# Mutations in a minibinder against an acyl-CoA thioesterase

Target, an acyl-CoA thioesterase from Actinomycetota: MADRYRHSLRIRYGECDMQGIVFNANYLAYVDDAVDTWVRECLGHFEDYGFDFMLKKATFEWQGPATFGDTLDLDLAVDRWGSSSFDVGIEGTAAGRPLFTATIVYVSVVLKKNTPTPVPASVREALSH

Starting minibinder, 79 residues: SNIKIEIELEEEGDKAYLKVKLGDEEERKELTEKEKALAYNFGILNAFHMLLSALMEGDLSEKEVKKLRKEAIKKVLSQ

Predicted structure:
Amino acid sequence: MADRYRHSLRIRYGECDMQGIVFNANYLAYVDDAVDTWVRECLGHFEDYGFDFMLKKATFEWQGPATFGDTLDLDLAVDRWGSSSFDVGIEGTAAGRPLFTATIVYVSVVLKKNTPTPVPASVREALSH
Amino acid sequence: SNIKIEIELEEEGDKAYLKVKLGDEEERKELTEKEKALAYNFGILNAFHMLLSALMEGDLSEKEVKKLRKEAIKKVLSQ
């Protein structure tokens, strides 16, 4: 089983309501930022090579909230490779406490045309490590 | 209690569908080509935001959850 990529962030006051509970919209933004950061670290500015990724399916299961002052740890990996798609699994925790799990199915597409294209071999190689 | 939300753009042959699942039940809408283009990326994110906020703020009846599935479809397709 490949090691998962760890993305960690500190929950900020402006991301929380008056009671210190993270606004719900921020969880999806945290996931998007983590995936983008991971992919950019691995592939650089991949749009220069003419492809992009579109979200086809997202599944989230929440187990508990994060609060102000928490460090949110996101552990990411590709859990399934398809021909033109791949599934990113995300596990969110704070100090080992489960907060949520998510799965996002991305489709590899031709940049701007958004027509499906096979996942480039360079993407598979970069995100498998 | 766990909250589970699933949104999918599903293609079957020449047709595309938007599916919103909350719990074990789903709402499904066949998309025109114009609506398919609207559904990608930000539409799905906006619908997740709406659904998560509604489900976490209170207890909802099964009737209210059914209405939320329909509202989420509209949210995905709105600008």
């Amino acid at each position: 089983m490949a090691d998962r990529y760890r993305h960690s962030l500190r929950i900020r006051y402006g991301e929380c309501d008056m009671q210190g509970i993270v606004f719900n919209a921020n969880y999806l933004a945290y996931v998007d930022d983590a995936v983008d950061t991971w992919v950019r670290e691995c592939l650089g500015h991949f749009e220069d090579y003419g492809f992009d990724f579109m979200l086809k399916k997202a599944t989230f299961e929440w187990q508990g909230p994060a609060t102000f002052g928490d460090t949110l740890d996101l552990d990411l990996a590709v859990d399934r490779w398809g021909s033109s798609s791949f599934d990113v699994g995300i596990e969110g925790t704070a100090a080992g406490r489960p907060l949520f799990t998510a799965t996002i199915v991305y489709v590899s597409v031709v940049l701007k045309k958004n027509t499906p294209t096979p996942v480039p071999a360079s993407v598979r190689e970069a995100l498998s490590h | 209690s766990n909250i589970k939300i699933e949104i999918e753009l599903e293609e079957e042959g020449d047709k595309a569908y938007l599916k919103v699942k909350l719990g074990d039940e789903e709402e499904r809408k066949e998309l025109t080509e114009k609506e398919k283009a609207l559904a990608y990326n930000f539409g799905i994110l906006n619908a997740f935001h709406m659904l998560l906020s509604a489900l976490m703020e209170g207890d909802l009846s099964e009737k209210e959850v059914k209405k939320l599935r329909k509202e989420a479809i509209k949210k995905v397709l709105s600008q």

The target site comprised a strand from M54 to W62, a loop from N24 to N26, and a helix carrying Y27, L28, A29 and D32. Binder residues I3, I5, I7 and L9 formed backbone hydrogen bonds with target W62, F60, A58 and K56, respectively, in an antiparallel pairing. The binder's first helix lay against target M54, L55, L28, A58, F60 and the loop.

All structures and effects on binding described here were computed, not measured in a laboratory. Each trial mutated the running best, which was replaced only when a variant outperformed it.

## Trial 1: K to Y at position 4, I to D at position 5

Binder K4 rested against target T59, and I5 paired with the F60 backbone. The variant underperformed the starting design by a wide margin in silico, with no reliable binding pose. Aspartate is a poor strand former and may have disrupted the pairing, although the mutations were not separated.

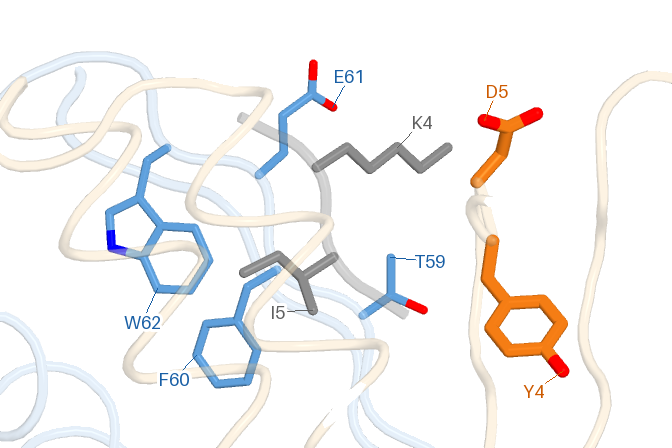
Y4 and D5 overlaid on the earlier pose near target T59 to W62, with old side chains gray, new ones orange and target residues blue. The close-ups each come from a single predicted structure, whose polar contacts are dashed; the text goes by what most predictions agree on, which may be fewer bonds.

## Trial 2: I to F at position 5, L to A at position 52

Binder I5 paired with target F60, while L52 touched N24 and formed a backbone hydrogen bond to it. In silico, this combination underperformed. F5 kept the pairing and A52 touched target N24 and A25, but the N24 bond disappeared and binder F48 left target A58. Either size change could have disturbed the helix.

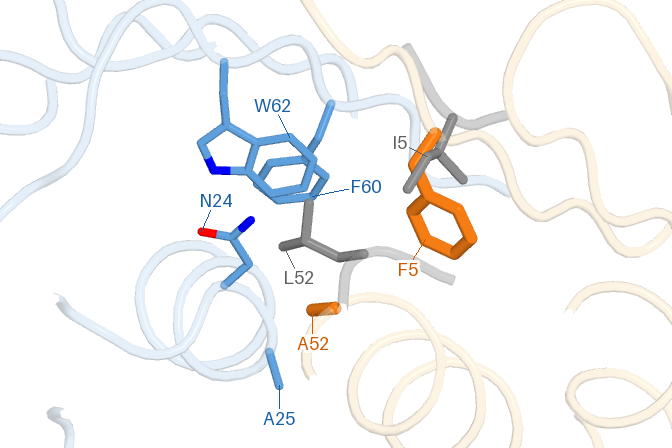
Binder F5 and A52 with target N24, A25, F60 and W62.

## Trial 3: I to K at position 7, M to Y at position 56

Binder I7 paired with target A58, and binder M56 lay against target N24. The variant underperformed severely in silico and could not be placed with confidence. A charge among the strand's alternating hydrophobic residues is one possible cause, and tyrosine's bulk is another.

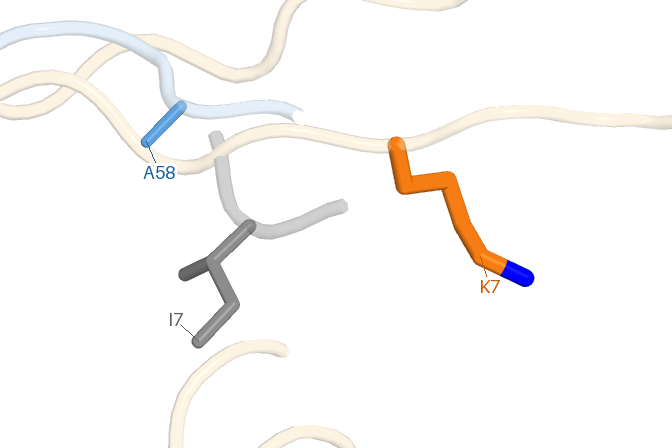
Binder K7 overlaid on the earlier pose beside target A58.

## Trial 4: L to F at position 45, M to Q at position 56

Binder L45 and M56 contacted target L28 and N24, respectively. Together these mutations outperformed the starting design in silico, and both were carried forward. F45 stayed on L28, while Q56 touched target F23 and N24 and hydrogen-bonded to D17 and N24, including the latter's backbone. An amide plausibly suits this polar loop better than methionine, though F45 may also have contributed.

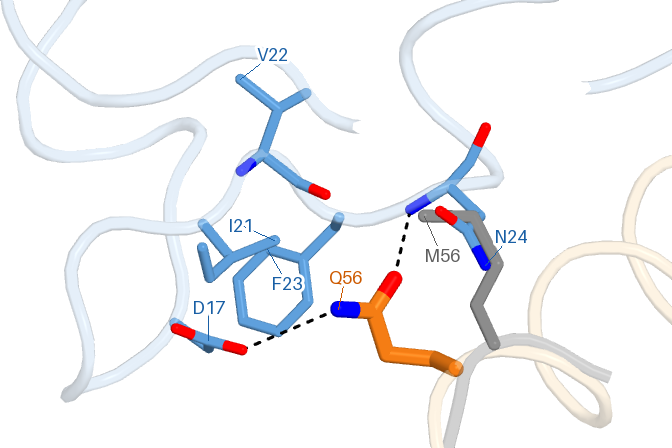
Binder Q56 near target D17, F23 and N24, with the old binder overlaid on the new pose.

## Trial 5: Y to E at position 40

Binder Y40 leaned on target M54. Glutamate outperformed it in silico and entered the running best. E40 preserved that contact and added a salt bridge to target K56. This charge pairing probably outweighed the loss of the bridge between binder E8 and target K57.

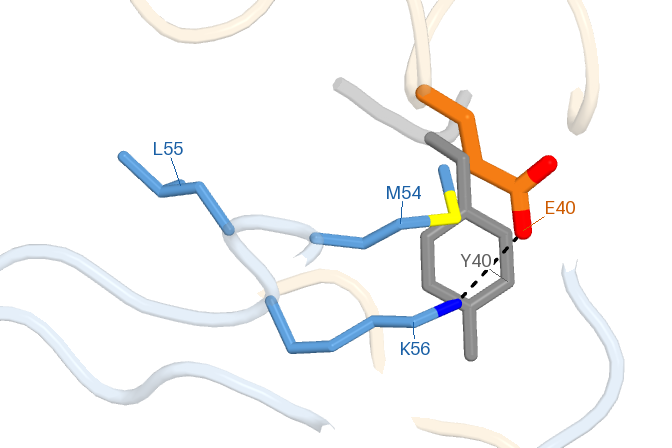
Binder E40 beside target M54, L55 and K56.

## Trial 6: E to D at position 6

Binder E6 lay across target K57 and T59, with a salt bridge to the first and a hydrogen bond to the second. The mutation underperformed heavily in silico. D6 retained only the hydrogen bond. Aspartate has the same charge but is one carbon shorter, so reach appeared to matter.

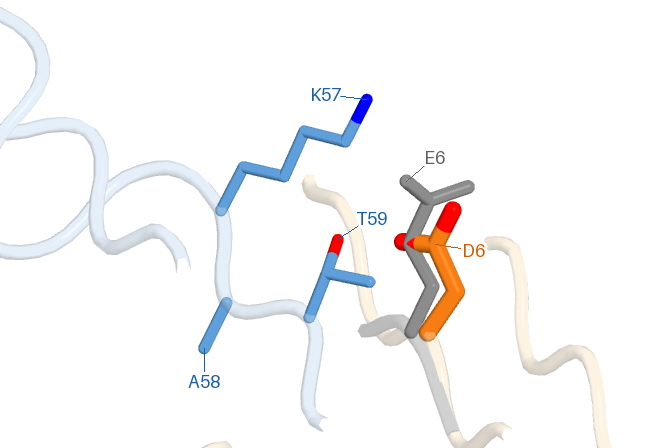
Binder D6 opposite target K57, A58 and T59.

## Trial 7: N to S at position 41, L to E at position 52

Binder N41 had no lasting target contact, whereas L52 now touched target N24, A25 and F60. In silico, the pair greatly underperformed the running best. No dependable pose emerged, so contacts could not show whether either mutation or their combination was responsible.

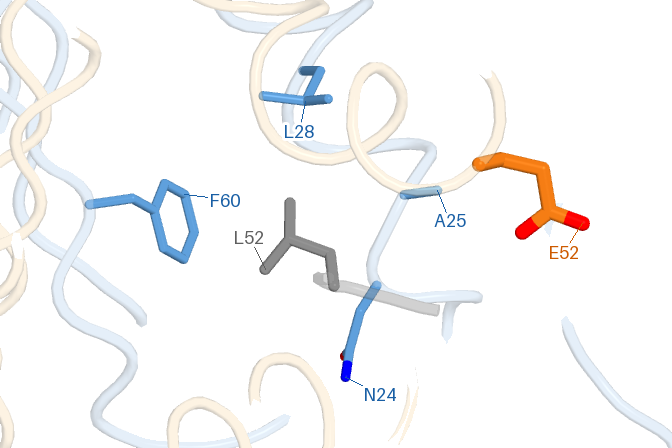
Binder E52 overlaid on the earlier pose among target N24, A25, L28 and F60.

## Trial 8: N to I at position 2

N2, in the binder's opening loop, touched target E61 and Q63. The variant performed about the same in silico and was not kept. I2 made no persistent contact, suggesting that those interactions contributed little.

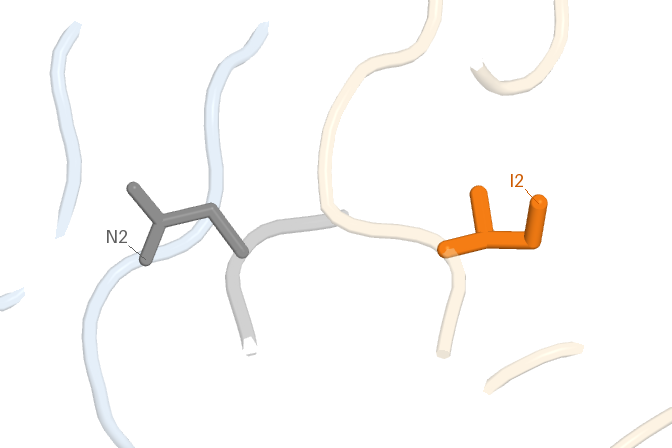
Binder I2, with the old binder overlaid on the new pose and no target residue close enough to draw.

## Trial 9: K to W at position 4, F to Y at position 48

Binder K4 touched target T59, while F48 sat against L28, A58, T59 and F60. This variant underperformed sharply in silico. W4 kept T59, but Y48 contacted target L28, L55 and A58, leaving T59 and F60. Binder E6 also lost target T59, and E40 lost M54. The added hydroxyl may have suited the hydrophobic patch poorly, or tryptophan may have crowded E6.

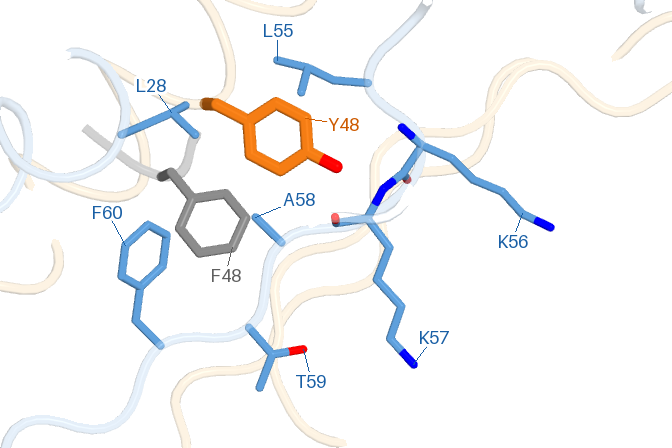
Binder Y48 with target L28 and the strand from L55 to F60.

## Trial 10: L to D at position 9, L to V at position 52

Binder L9 paired with and rested against target K56, while L52 met N24, A25 and F60. The mutations underperformed badly in silico, leaving the pose uncertain. Aspartate is unfavorable in strands and valine is a weaker helix former than leucine, so either could have been costly.

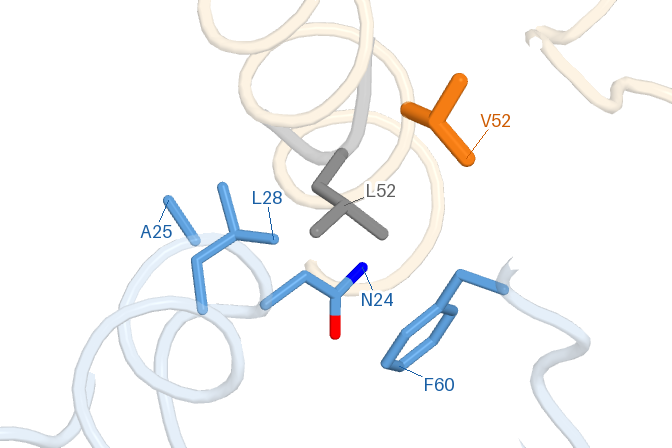
Binder V52 overlaid on the earlier pose near target N24, A25, L28 and F60.

## Trial 11: I to F at position 3, E to K at position 40

Binder I3 paired with target W62, and E40 touched M54 and bridged to K56. The result underperformed in silico. F3 added packing against W62, and K40 kept M54 but lost the bridge. Repulsion from target K56 is a likely contributor, although other contacts also shifted.

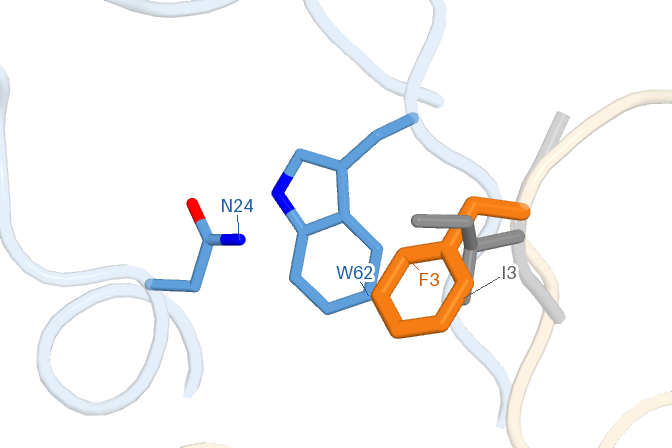
Binder F3 with target N24 and W62.

## Trial 12: I to V at position 3, L to Y at position 55

Binder I3 paired with target W62, while the binder's own L55 only grazed target N24. In silico, the variant underperformed. V3 kept the pairing and packed against W62, Y55 found no stable partner, and binder L52 lost its hydrogen bond to N24. These mixed changes offered no clear explanation.

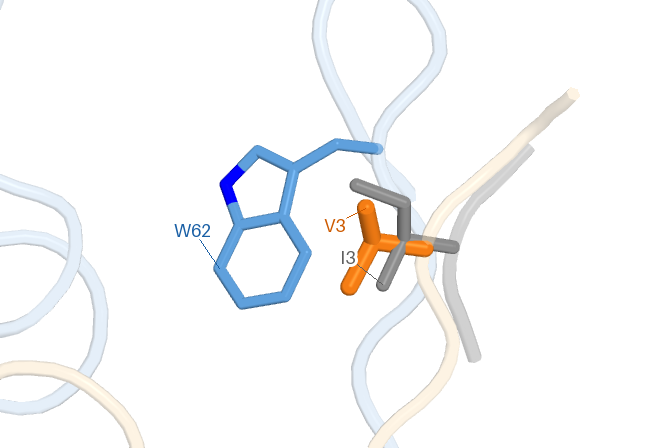
Binder V3 beside target W62.

## Trial 13: H to F at position 49, Q to E at position 56

Binder H49 touched target A25, while Q56 met F23 and hydrogen-bonded to the N24 backbone. The double mutation underperformed in silico. F49 reached target A25 and L28, but E56 disengaged, and binder K4, I44 and F48 each lost packing. Glutamate's side chain cannot donate hydrogen bonds as glutamine's does, which may have mattered.

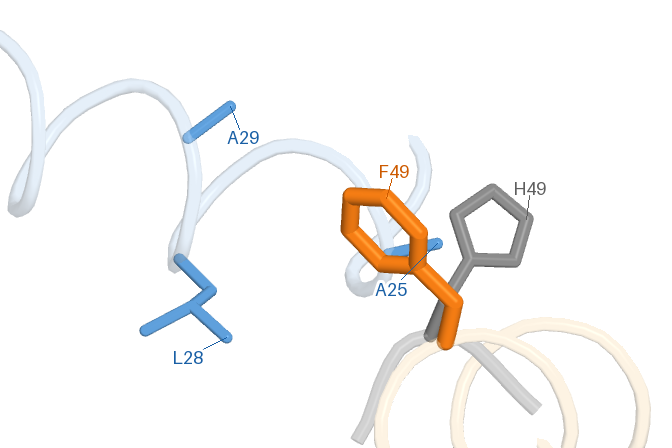
Binder F49 near target A25, L28 and A29.

## Trial 14: L to K at position 38, L to E at position 52

Binder L38 had no consistent target contact, while L52 touched target N24, A25 and F60. The pair outperformed the running best in silico and replaced it. K38 remained off the interface, and E52 lay against target Y27 and W62. Binder F45 gained A29, H49 moved from A25 to N24, and the salt bridge to target K57 passed from E6 to E8. Given trial 7, glutamate's effect here apparently depended on the accompanying mutation.

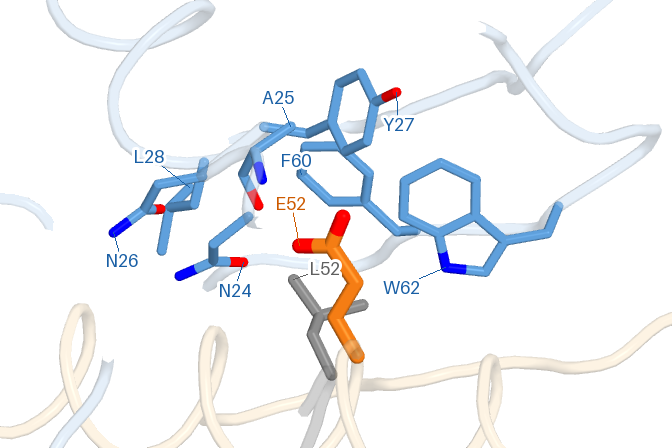
Binder E52 among target N24, Y27, F60 and W62.

## Trial 15: F to W at position 48, K to G at position 75

Binder F48 rested on target L28 and F60, whereas K75, in the second helix, had no regular target contact. The variant underperformed by a large margin in silico. W48 kept both partners and added target W62, so lost contacts were no explanation. The larger ring may have fitted poorly, or glycine may have destabilized its helix.

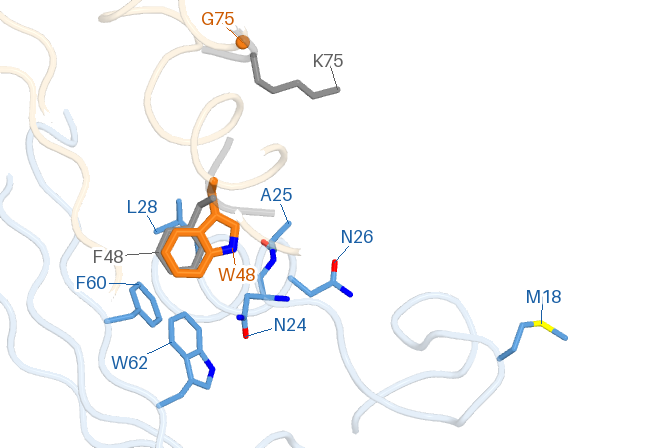
Binder W48 and G75, with target residues including L28, F60 and W62.

## Trial 16: E to F at position 52

Binder E52 contacted target Y27 and W62. Phenylalanine underperformed it in silico. F52 settled against target N24, A25, L28 and F60, while binder F45 lost A29 and H49 returned to A25. A hydrophobic residue here seemed to restore the earlier, less favored arrangement.

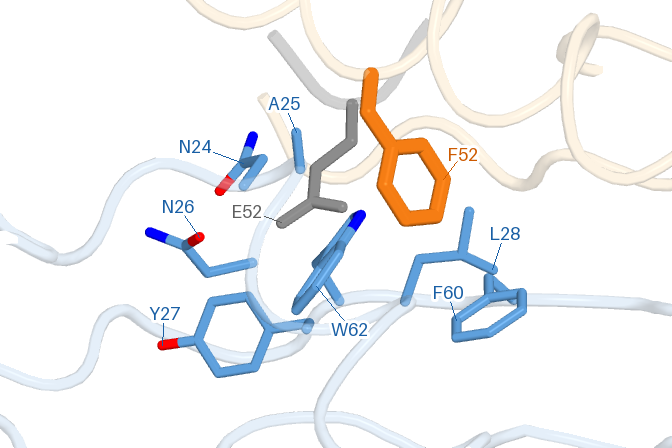
Binder F52 with target N24 to L28, F60 and W62.

## Trial 17: K to A at position 4, I to V at position 5

Binder K4 touched target T59, and I5 paired with F60. In silico, the smaller side chains underperformed by far. V5 held the pairing, A4 merely brushed F60, and binder E40 lost target M54 and K56. Trimming the strand may have shifted the binder enough to affect distant contacts.

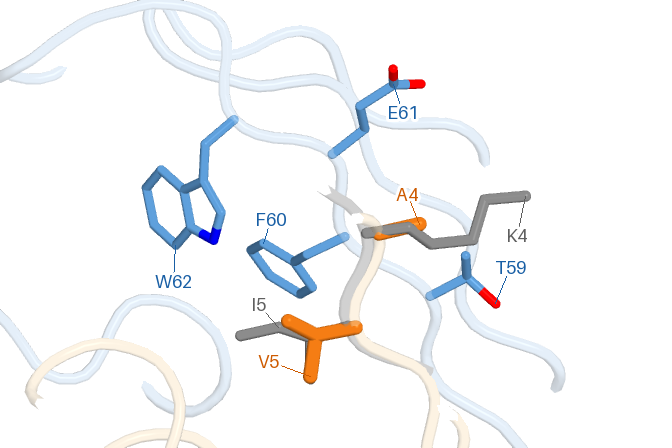
Binder A4 and V5 opposite target T59 to W62.

## Trial 18: N to I at position 2, H to Y at position 49

Binder N2 now scarcely reached target E61, while H49 touched N24 and N26 and hydrogen-bonded to N24. This variant outperformed the running best in silico, and both mutations were kept. I2 had no sustained contact, and Y49 lay against N24 and N26 without the hydrogen bond. Trial 8 hints that tyrosine was responsible, although the contacts did not explain the gain.

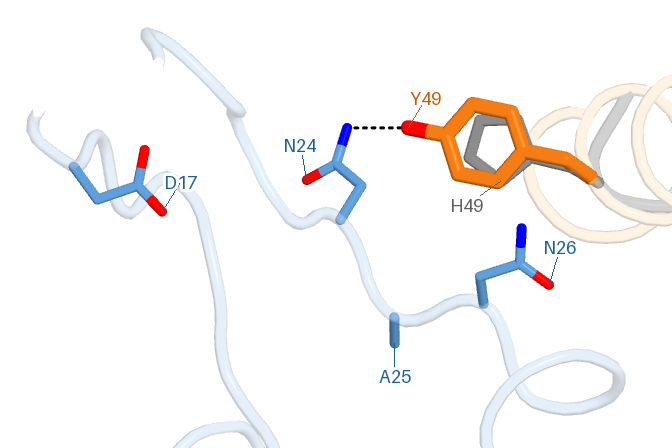
Binder Y49 near target D17, N24, A25 and N26.

## The final design and what the target wants

The best design came from trial 18 and far outperformed the start in silico, with a confidently predicted interface. It carried the new residues I2, K38, E40, F45, Y49, E52 and Q56.

Final sequence: SIIKIEIELEEEGDKAYLKVKLGDEEERKELTEKEKAKAENFGIFNAFYMLESALQEGDLSEKEVKKLRKEAIKKVLSQ

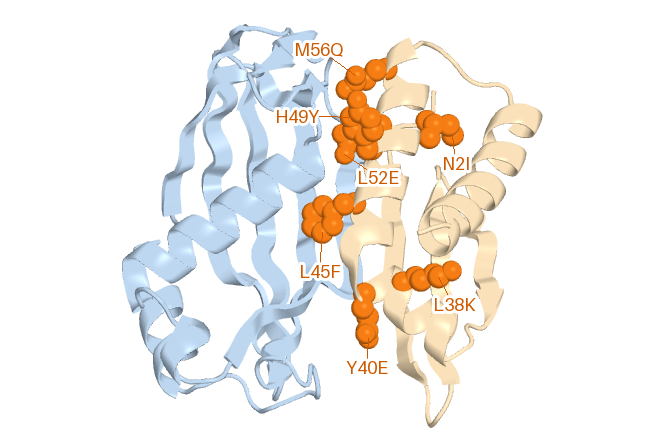
The final complex, with the target pale blue, the binder pale orange and mutated side chains as orange spheres.

The predictions favor a binder strand paired with target K56 to W62, with aliphatic residues at positions 3, 5, 7 and 9 and lysine retained at position 4. They also favor glutamates facing the target's lysines: E6 and E8 beside K57, and E11 and E40 bridging to K56.

On the binder helix, the preferred arrangement is a hydrophobic center of I44, F45 and F48 over target L55, L28 and F60. More polar residues follow, with Y49 against target N24 and N26, E52 (accompanied by K38) against Y27 and W62, and glutamine at position 56.

The clearest mutations to avoid are aspartate at position 6 and phenylalanine in place of E52. Less certainly, because they were tested in pairs, the predictions disfavor charges at positions 5, 7 and 9, replacements for K4 or F48, lysine at position 40 and glutamate at position 56.